# Substitutions in an antibody Fv modeled against methylglyoxal synthase

The starting design is an antibody Fv whose loops sit across a mostly helical surface of methylglyoxal synthase.

Target sequence: MPPKPRIALIAHDHKKDDIVAFAARHRAFLSQCELLATGTTGGRLIDEVGLDVTRMLSGPWGGDLQIGAQLAEGRVSAVVFLRDPMTPQPHEPDINALVRACDVHNVPCATNVASAELLLAGLARENGAAQAG

Starting design: VH: QLQLQESGPGLVKPSETLTLTCTVSGGSVSISRVAWVWIRQPPGKGLEWIGHIFKAGITLYNPSLKSRVTVSVDTSKNQFSLKLNSVAATDTALYYCARDNLRDHRGALDIWGQGTLVTVSS VL: QSALTQPASVSGSPGQSITISCTGTSSDVLSYNVVSWYQQHPGKAPELMIYKVSNRPSGVSDRFSGSKSGNTASLTISGLQAEDEADYYCSSYTELNQLVFGGGTKLTVL

Co-folded model of the target and the binder:
Amino acid sequence: MPPKPRIALIAHDHKKDDIVAFAARHRAFLSQCELLATGTTGGRLIDEVGLDVTRMLSGPWGGDLQIGAQLAEGRVSAVVFLRDPMTPQPHEPDINALVRACDVHNVPCATNVASAELLLAGLARENGAAQAG
Amino acid sequence: QLQLQESGPGLVKPSETLTLTCTVSGGSVSISRVAWVWIRQPPGKGLEWIGHIFKAGITLYNPSLKSRVTVSVDTSKNQFSLKLNSVAATDTALYYCARDNLRDHRGALDIWGQGTLVTVSS
Amino acid sequence: QSALTQPASVSGSPGQSITISCTGTSSDVLSYNVVSWYQQHPGKAPELMIYKVSNRPSGVSDRFSGSKSGNTASLTISGLQAEDEADYYCSSYTELNQLVFGGGTKLTVL
Repeated sequence: MPPKPRIALIAHDHKKDDIVAFAARHRAFLSQCELLATGTTGGRLIDEVGLDVTRMLSGPWGGDLQIGAQLAEGRVSAVVFLRDPMTPQPHEPDINALVRACDVHNVPCATNVASAELLLAGLARENGAAQAG
Repeated sequence: QLQLQESGPGLVKPSETLTLTCTVSGGSVSISRVAWVWIRQPPGKGLEWIGHIFKAGITLYNPSLKSRVTVSVDTSKNQFSLKLNSVAATDTALYYCARDNLRDHRGALDIWGQGTLVTVSS
Repeated sequence: QSALTQPASVSGSPGQSITISCTGTSSDVLSYNVVSWYQQHPGKAPELMIYKVSNRPSGVSDRFSGSKSGNTASLTISGLQAEDEADYYCSSYTELNQLVFGGGTKLTVL
């Protein structure tokens, strides 16, 4: 049997409502996946959407690094990282480090909802073909 | 034991707005890992999903109704509500509220109200 | 959105087993293991009989069982009894978490 997709779900503070709404829309598929999320995002996904999520530490406490480590080990199938591009903060390497890790390891990464919709549709189609087949 | 009860008008005129309320008793409308659901059943026909409302107000609607439907929660009254605008004869149906228990019954409506008949007639 | 197709009616004699099918009109509607079955007696609200393809809620007789193969889910009722006479609906969720019901099957017991 092919392994379940492992998907990381991450959102900046301003985008947490968006990722929760996204997860609710895709709950049927996501419920069949292994899910990782950073602390507060993970808590909301469990509480408000009823998804079974492995919670990493929050971003300030190294949650992004925990996800990056699994990604580097080849254990992550896709990343949805809803970023807030409009927040006036210094561009830091560790804010973008996860996106660069996805590039290095050729892992699909969506940084906005439109891309995430397409990404999950593709993953669901691939996973459905493997389960059926 | 958690129970659901629909209330609202039995008769609504065409082009008006239908408002129904579901009262939750024996539990909180704000309970974690639950969504609240509206379903309808036209006379002699099957069940049709109207919409879900998740905690914090996130909603999902049947695309065929989305332009006319609003589902909301009133935590102070322990209720959730359906508003359906611009009704027509084809909106005549039994309307049910239900609970989707997201923890153990994923995809499953494990508690239903008794239903309330709404007739749209001139 | 996709529809679920059920036979309009099925019948059986007391003591027999019957199966009600639920087939997706497209492959995406039954791709997930979120199939549920509901029993509805005349004048009453539907009642959950099976969730997640094959699980029974507490209080539901083990005469009711569910399965799924390919794009078809099935409800099987063994040891058919007069009180099993009712309408039966399957349901599932689409990829975008939209709830879909089958058209319903009327079960007649001799």

Numbering is sequential along each chain, and residues given without a chain name belong to the target. CDR-H1 and CDR-H2 meet the acidic pair Asp47 and Glu48, with CDR-H2 also lying along the helix from Val20 to Arg25. CDR-H3 reaches Arg27, Ser31, Val49 and Gly50. CDR-L1 covers Ala28, Phe29 and Gln32, while CDR-L3 hydrogen-bonds to the backbone of Ala24 and Arg25.

All structures and effects on binding are computed, and none has been tested by experiment. Each variant is compared with the parent sequence, the best design up to that point.

1. Heavy-chain L102I replaces a CDR-H3 leucine that rests against Arg27, Val49 and Gly50 and hydrogen-bonds to Arg27 through its backbone. The substitution is predicted to destabilize the complex severely, and no reliable pose emerges. Since the two side chains are isomers, shape is the likely cause: isoleucine branches closer to the backbone.

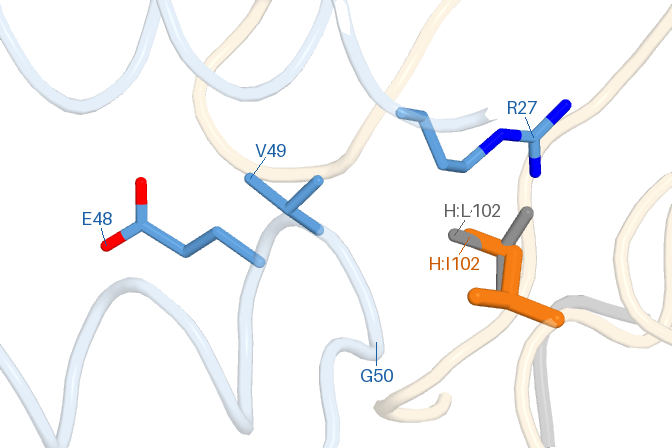
Heavy-chain L102I beside Arg27, Val49 and Gly50, with the old side chain gray, the new one orange and target residues blue. In every panel, a dashed line is a polar contact in that particular model; the text counts only contacts that most of the models share.

2. Heavy-chain R33N and L102D are combined with light-chain N33L. The original arginine contacts Ile46 and Asp47, the leucine lies on Arg27, Val49 and Gly50, and the asparagine grazes Gln32. Together the changes are expected to hurt badly. The variant cannot be placed with confidence; a carboxylate beside Val49 may be costly, but its effect is not isolated.

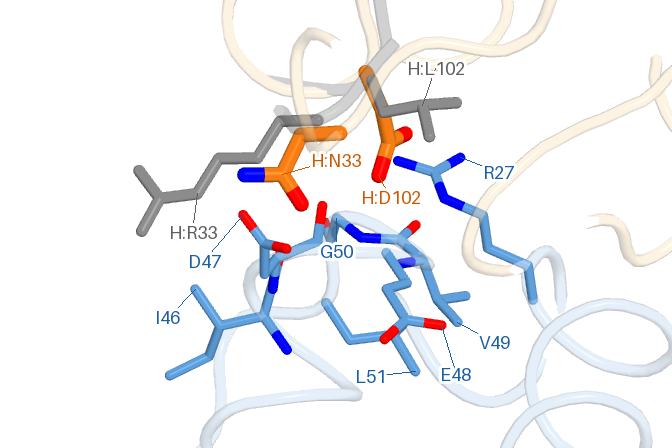
Heavy-chain L102D and R33N, overlaid on the parent's pose, near Arg27, Ile46, Asp47 and Val49.

3. Heavy-chain R33K alters the same arginine, while light-chain E95S and N97R replace a glutamate touching Ala124 and an asparagine bonded to the backbone of Ala24 and Arg25. Strong destabilization is predicted, with no dependable pose. One possibility is that the new arginine is too long and too positive to sit beside Arg25 and Arg27.

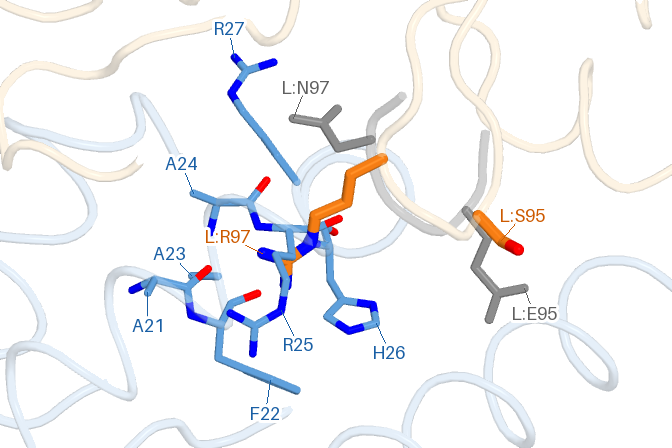
Light-chain N97R and E95S, overlaid on the parent's pose, near Ala24, Arg25, His26 and Arg27.

4. Light-chain V34L lengthens a CDR-L1 valine that makes no consistent contact with the target. This is expected to help, and the variant becomes the parent sequence. Leucine reaches Ala28, and heavy-chain Phe54 and Ile58 gain contacts with Arg27 and Ala24, respectively. The extra carbon probably closes a gap over the small, nonpolar Ala28.

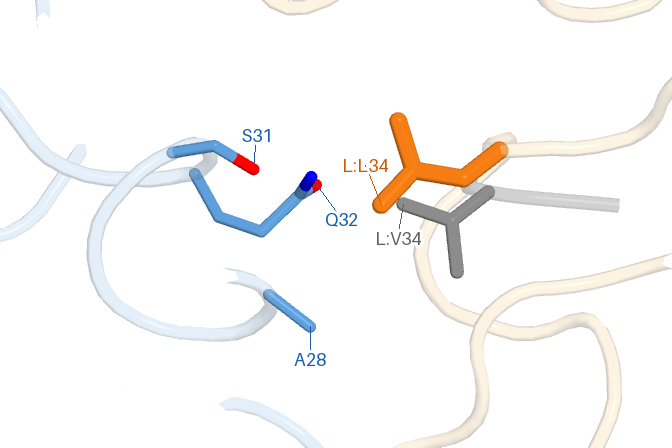
Light-chain V34L with Ala28, Ser31 and Gln32.

5. Heavy-chain K55N exchanges a CDR-H2 lysine that forms a salt bridge with Asp47 and leans on Glu48. The complex is predicted to be destabilized. Asparagine still touches Glu48, but the salt bridge disappears, as does the hydrogen bond from heavy-chain Ser32 to Asp47. This acidic patch appears to prefer a long, positive partner.

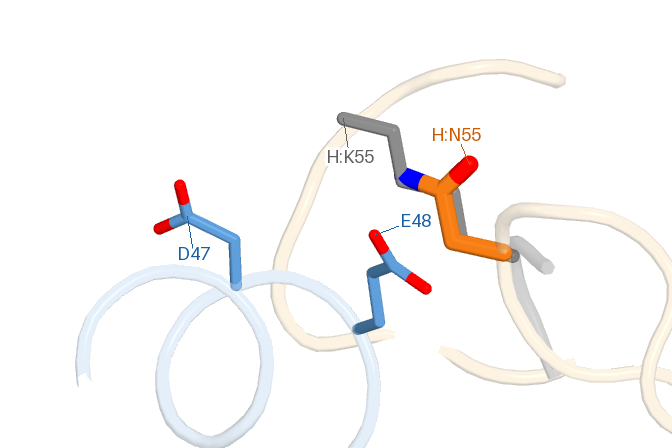
Heavy-chain K55N with Asp47 and Glu48.

6. Heavy-chain F54Y and K55F accompany light-chain E95L. In the parent sequence, the phenylalanine touches Ala24 and Arg27, the lysine pairs with Asp47, and the glutamate has no persistent contact. The combination is expected to hurt. The leucine reaches Ala124, but the tyrosine only skims the target and the new phenylalanine retains just Glu48. Losing the lysine's charge plausibly contributes, even though heavy-chain Arg33 now pairs with Asp47.

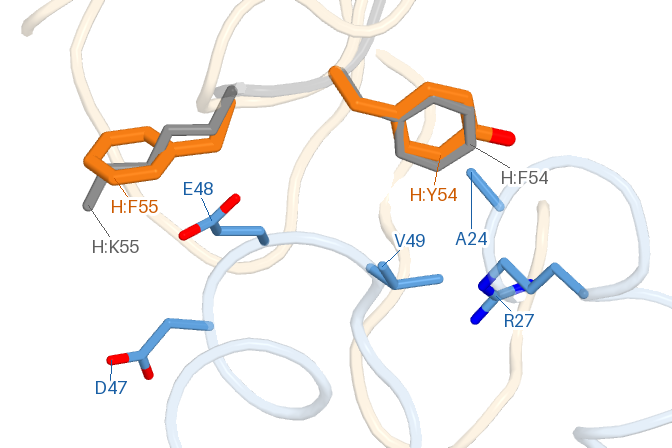
Heavy-chain F54Y and K55F with Ala24, Arg27, Asp47 and Glu48.

7. Light-chain Y32N replaces a CDR-L1 tyrosine that spans Ala28, Phe29 and Gln32, its backbone bonded to the last of these. The substitution is predicted to destabilize the complex. Asparagine touches only Gln32, which suggests that a small polar group cannot cover the nonpolar surface of Ala28 and Phe29.

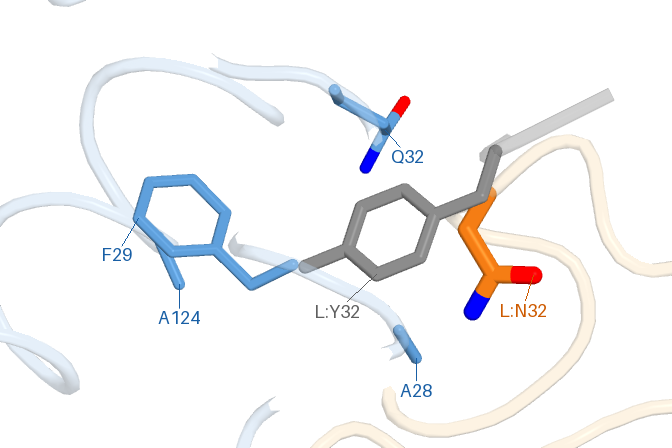
Light-chain Y32N with Ala28, Phe29 and Gln32.

8. Heavy-chain I58V and L60F are joined by light-chain E95D. The isoleucine lies across Val20, Ala21 and Ala24, the leucine meets Arg25, and the glutamate lacks a regular partner. This variant is expected to hurt binding. Valine keeps only Ala21, phenylalanine contacts Ala24 and Arg25, and aspartate brushes Arg25 and His26. Light-chain Asn97 also loses hydrogen bonds to the target backbone, so the cost may be spread along the helix.

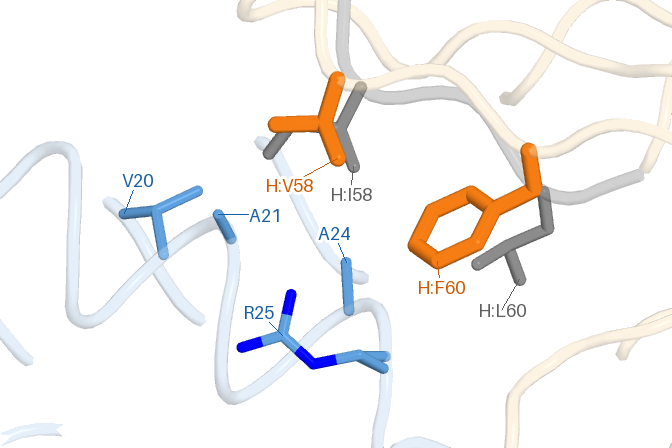
Heavy-chain I58V and L60F with Val20, Ala21, Ala24 and Arg25.

9. Light-chain Y32K puts lysine in place of the tyrosine over Ala28, Phe29 and Gln32. The predicted destabilization is large. Lysine reaches all three residues, although its backbone bond to Gln32 is missing. Reach alone seems insufficient, a flexible, charged chain probably being a poor substitute for a flat ring here.

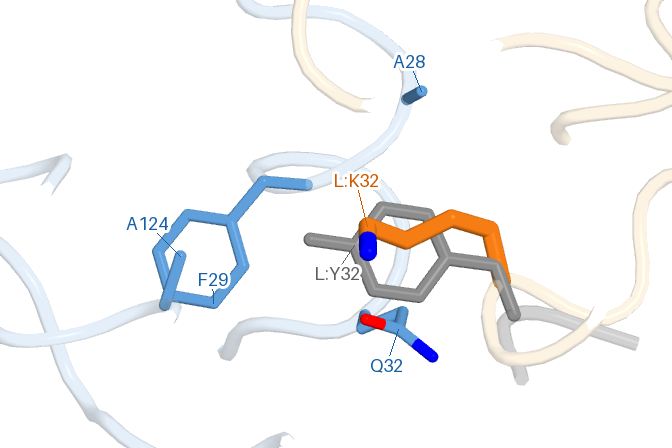
Light-chain Y32K with Ala28, Phe29 and Gln32.

10. Heavy-chain A56G removes the methyl group of a CDR-H2 alanine in marginal contact with Glu48. It is predicted to stabilize the complex and is carried forward. Glycine is just as peripheral, so direct contacts do not explain the gain. The loop may settle differently: heavy-chain Arg33 gains Gly50, while heavy-chain Ile58 releases Val20 and Ala24.

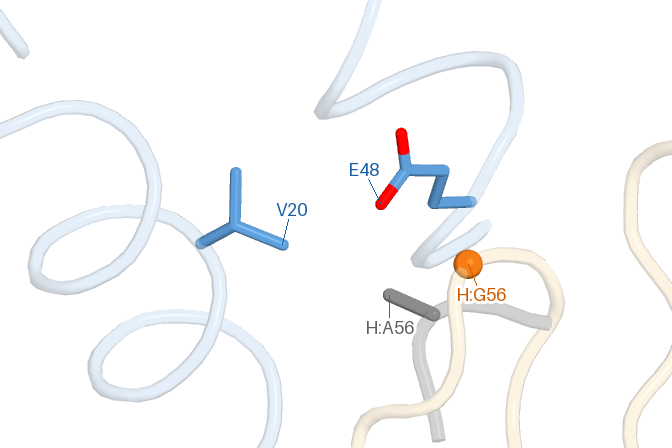
Heavy-chain A56G with Val20 and Glu48.

11. Light-chain Y32T trades the ring covering Ala28, Phe29 and Gln32 for a short, branched side chain. The exchange is expected to hurt. Threonine holds only Ala28 and, like asparagine, is probably too small to span the patch.

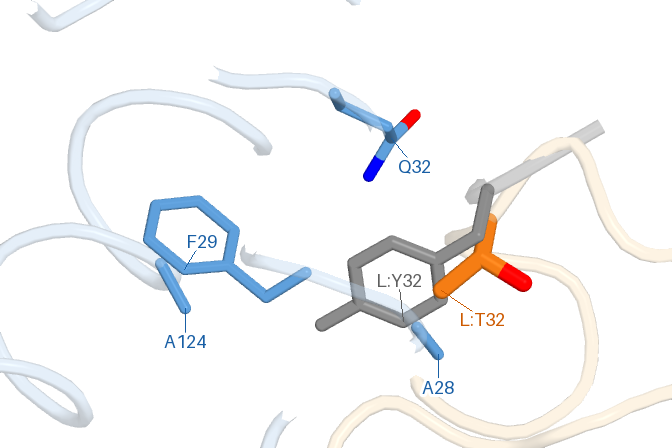
Light-chain Y32T with Ala28, Phe29 and Gln32.

12. Heavy-chain L102R introduces a positive charge where leucine meets Arg27, Val49 and Gly50. Severe destabilization is predicted, and the binding geometry is left uncertain. Arginine may be both too bulky for the space and repelled by Arg27, consistent with a site closely fitted to leucine.

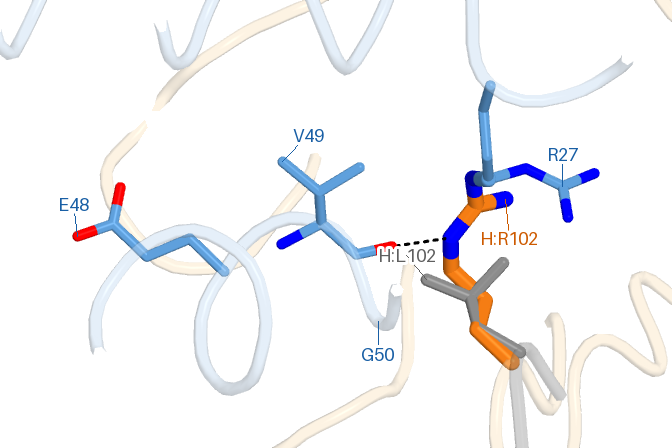
Heavy-chain L102R with Arg27, Val49 and Gly50.

13. Heavy-chain S32V and F54Y come with light-chain Y32H. They replace, in order, a serine hydrogen-bonded to Asp47, a phenylalanine on Ala24, and the tyrosine on Ala28, Phe29 and Gln32. The set is expected to hurt. Histidine keeps those three partners and hydrogen-bonds to Gln32, but valine merely rests on Asp47 and the new tyrosine makes only glancing contacts. Heavy-chain Lys55 also loses its salt bridge, so a poorer hold on Asp47 may contribute.

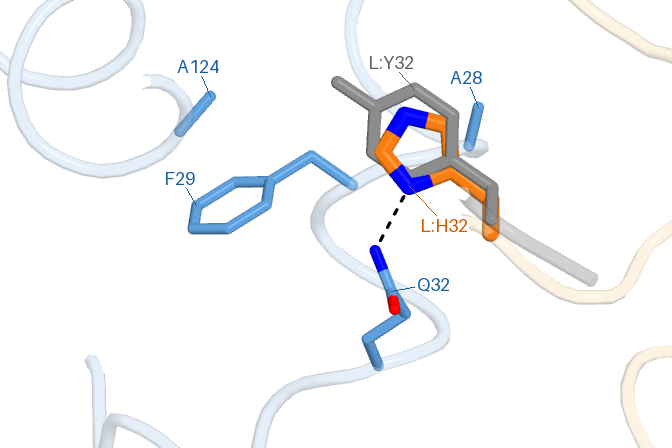
Light-chain Y32H with Ala28, Phe29 and Gln32.

14. Heavy-chain S32A and L60Y, with light-chain N97H, change the serine bonded to Asp47, the leucine against Arg25 and the asparagine bonded to Ala24 and Arg25. They are predicted to destabilize the complex greatly. No trustworthy pose is available to assign the cause, although alanine lacks the serine hydroxyl and the two rings could crowd the helix.

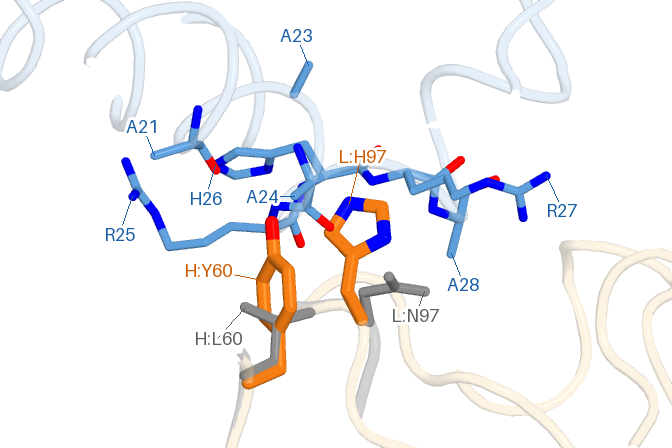
Light-chain N97H and heavy-chain L60Y, overlaid on the parent's pose, near Ala24, Arg25 and Arg27.

15. Light-chain N97D converts to an acid the CDR-L3 amide that hydrogen-bonds to the Ala24 backbone and lies against Arg25 and Arg27. This is expected to hurt a great deal. Aspartate forms a salt bridge with Arg27 and a hydrogen bond to the Ala28 backbone, but the bonds to Ala24 and Arg25 vanish, along with that from heavy-chain Leu102 to Arg27. An amide can donate a hydrogen bond to a backbone carbonyl and a carboxylate cannot, which probably outweighs the new charge pair.

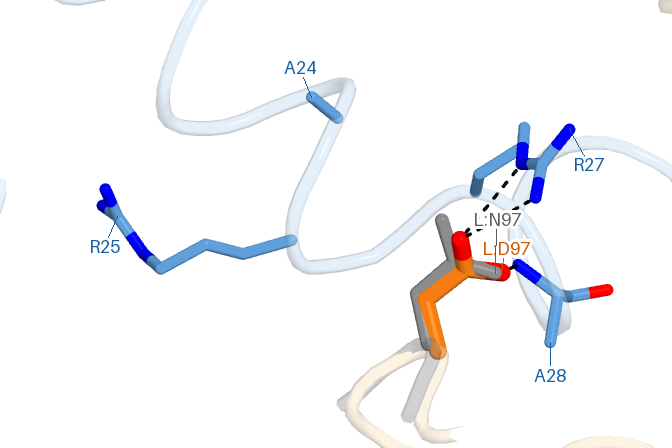
Light-chain N97D with Ala24, Arg25, Arg27 and Ala28.

16. Heavy-chain R33Q and H105G are combined with light-chain Y32F. The arginine touches Ile46 and Gly50 and shares a backbone hydrogen bond with Asp47, the histidine bonds to Ser31 and Asp52, and the tyrosine covers Ala28, Phe29 and Gln32. The changes are predicted to stabilize the complex, and all three enter the parent sequence. Glutamine and phenylalanine preserve their predecessors' contacts, suggesting that the charge and the hydroxyl are dispensable. Glycine gives up the histidine's bonds but may let CDR-H3 shift, as the backbone of heavy-chain Arg106 now bonds to Arg27. No single substitution can be credited.

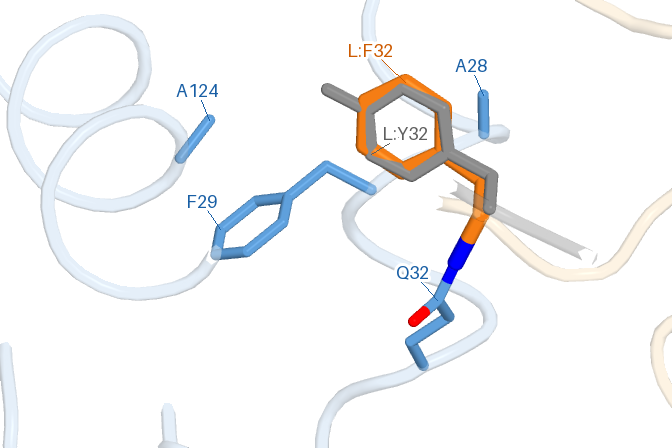
Light-chain Y32F with Ala28, Phe29 and Gln32.

17. Heavy-chain L60I and G105Y, with light-chain S31N, replace the leucine on Arg25, a glycine loosely adjoining Arg27, Ser31 and Gly50, and a serine grazing Gln32. Predicted stability is essentially unchanged, and the parent sequence is retained. Isoleucine moves to Ala24, tyrosine finds no lasting contact, and asparagine stays at the margin. Arg27 exchanges hydrogen-bonding partners, so gains and losses may cancel.

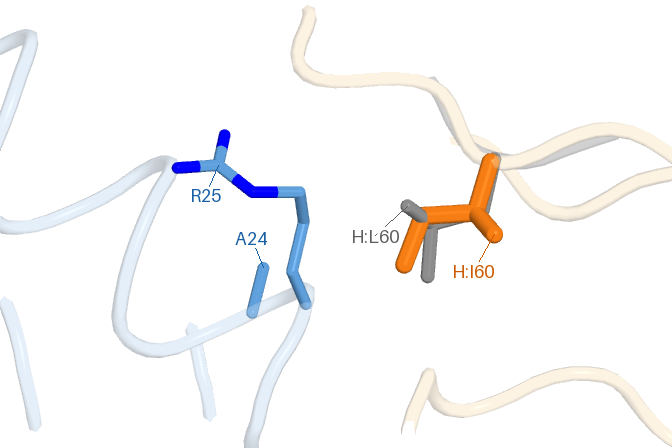
Heavy-chain L60I with Ala24 and Arg25.

The best design overall is variant 16, which carries heavy-chain R33Q, A56G and H105G and light-chain Y32F and V34L. Its interface is modeled with confidence, and it is predicted to form a far more stable complex than the starting design.

Final sequence: VH: QLQLQESGPGLVKPSETLTLTCTVSGGSVSISQVAWVWIRQPPGKGLEWIGHIFKGGITLYNPSLKSRVTVSVDTSKNQFSLKLNSVAATDTALYYCARDNLRDGRGALDIWGQGTLVTVSS VL: QSALTQPASVSGSPGQSITISCTGTSSDVLSFNLVSWYQQHPGKAPELMIYKVSNRPSGVSDRFSGSKSGNTASLTISGLQAEDEADYYCSSYTELNQLVFGGGTKLTVL

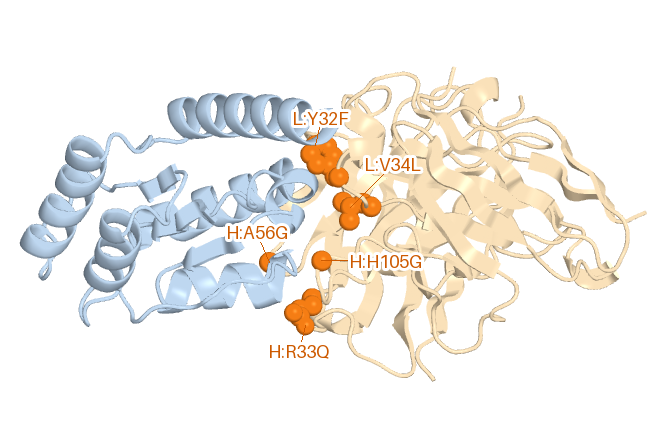
The final complex, with the target pale blue, the binder pale orange and side chains that differ from the start as orange spheres.

Against this target, the predictions favor closely fitted nonpolar side chains: leucine at heavy-chain 102 against Arg27 and Val49, a phenylalanine or tyrosine ring at light-chain 32 across Ala28, Phe29 and Gln32, and leucine at light-chain 34 on Ala28. Heavy-chain Phe54, Ile58 and Leu60 extend this packing along the helix. The favored polar anchors are light-chain Asn97, bonded to the Ala24 backbone, and heavy-chain Lys55 and Ser32, both directed at Asp47. Glycine is preferred to alanine at heavy-chain 56. The models argue against isoleucine or charge at heavy-chain 102, small or charged residues at light-chain 32, removing the positive charge at heavy-chain 55, and trading the amide at light-chain 97 for a salt bridge.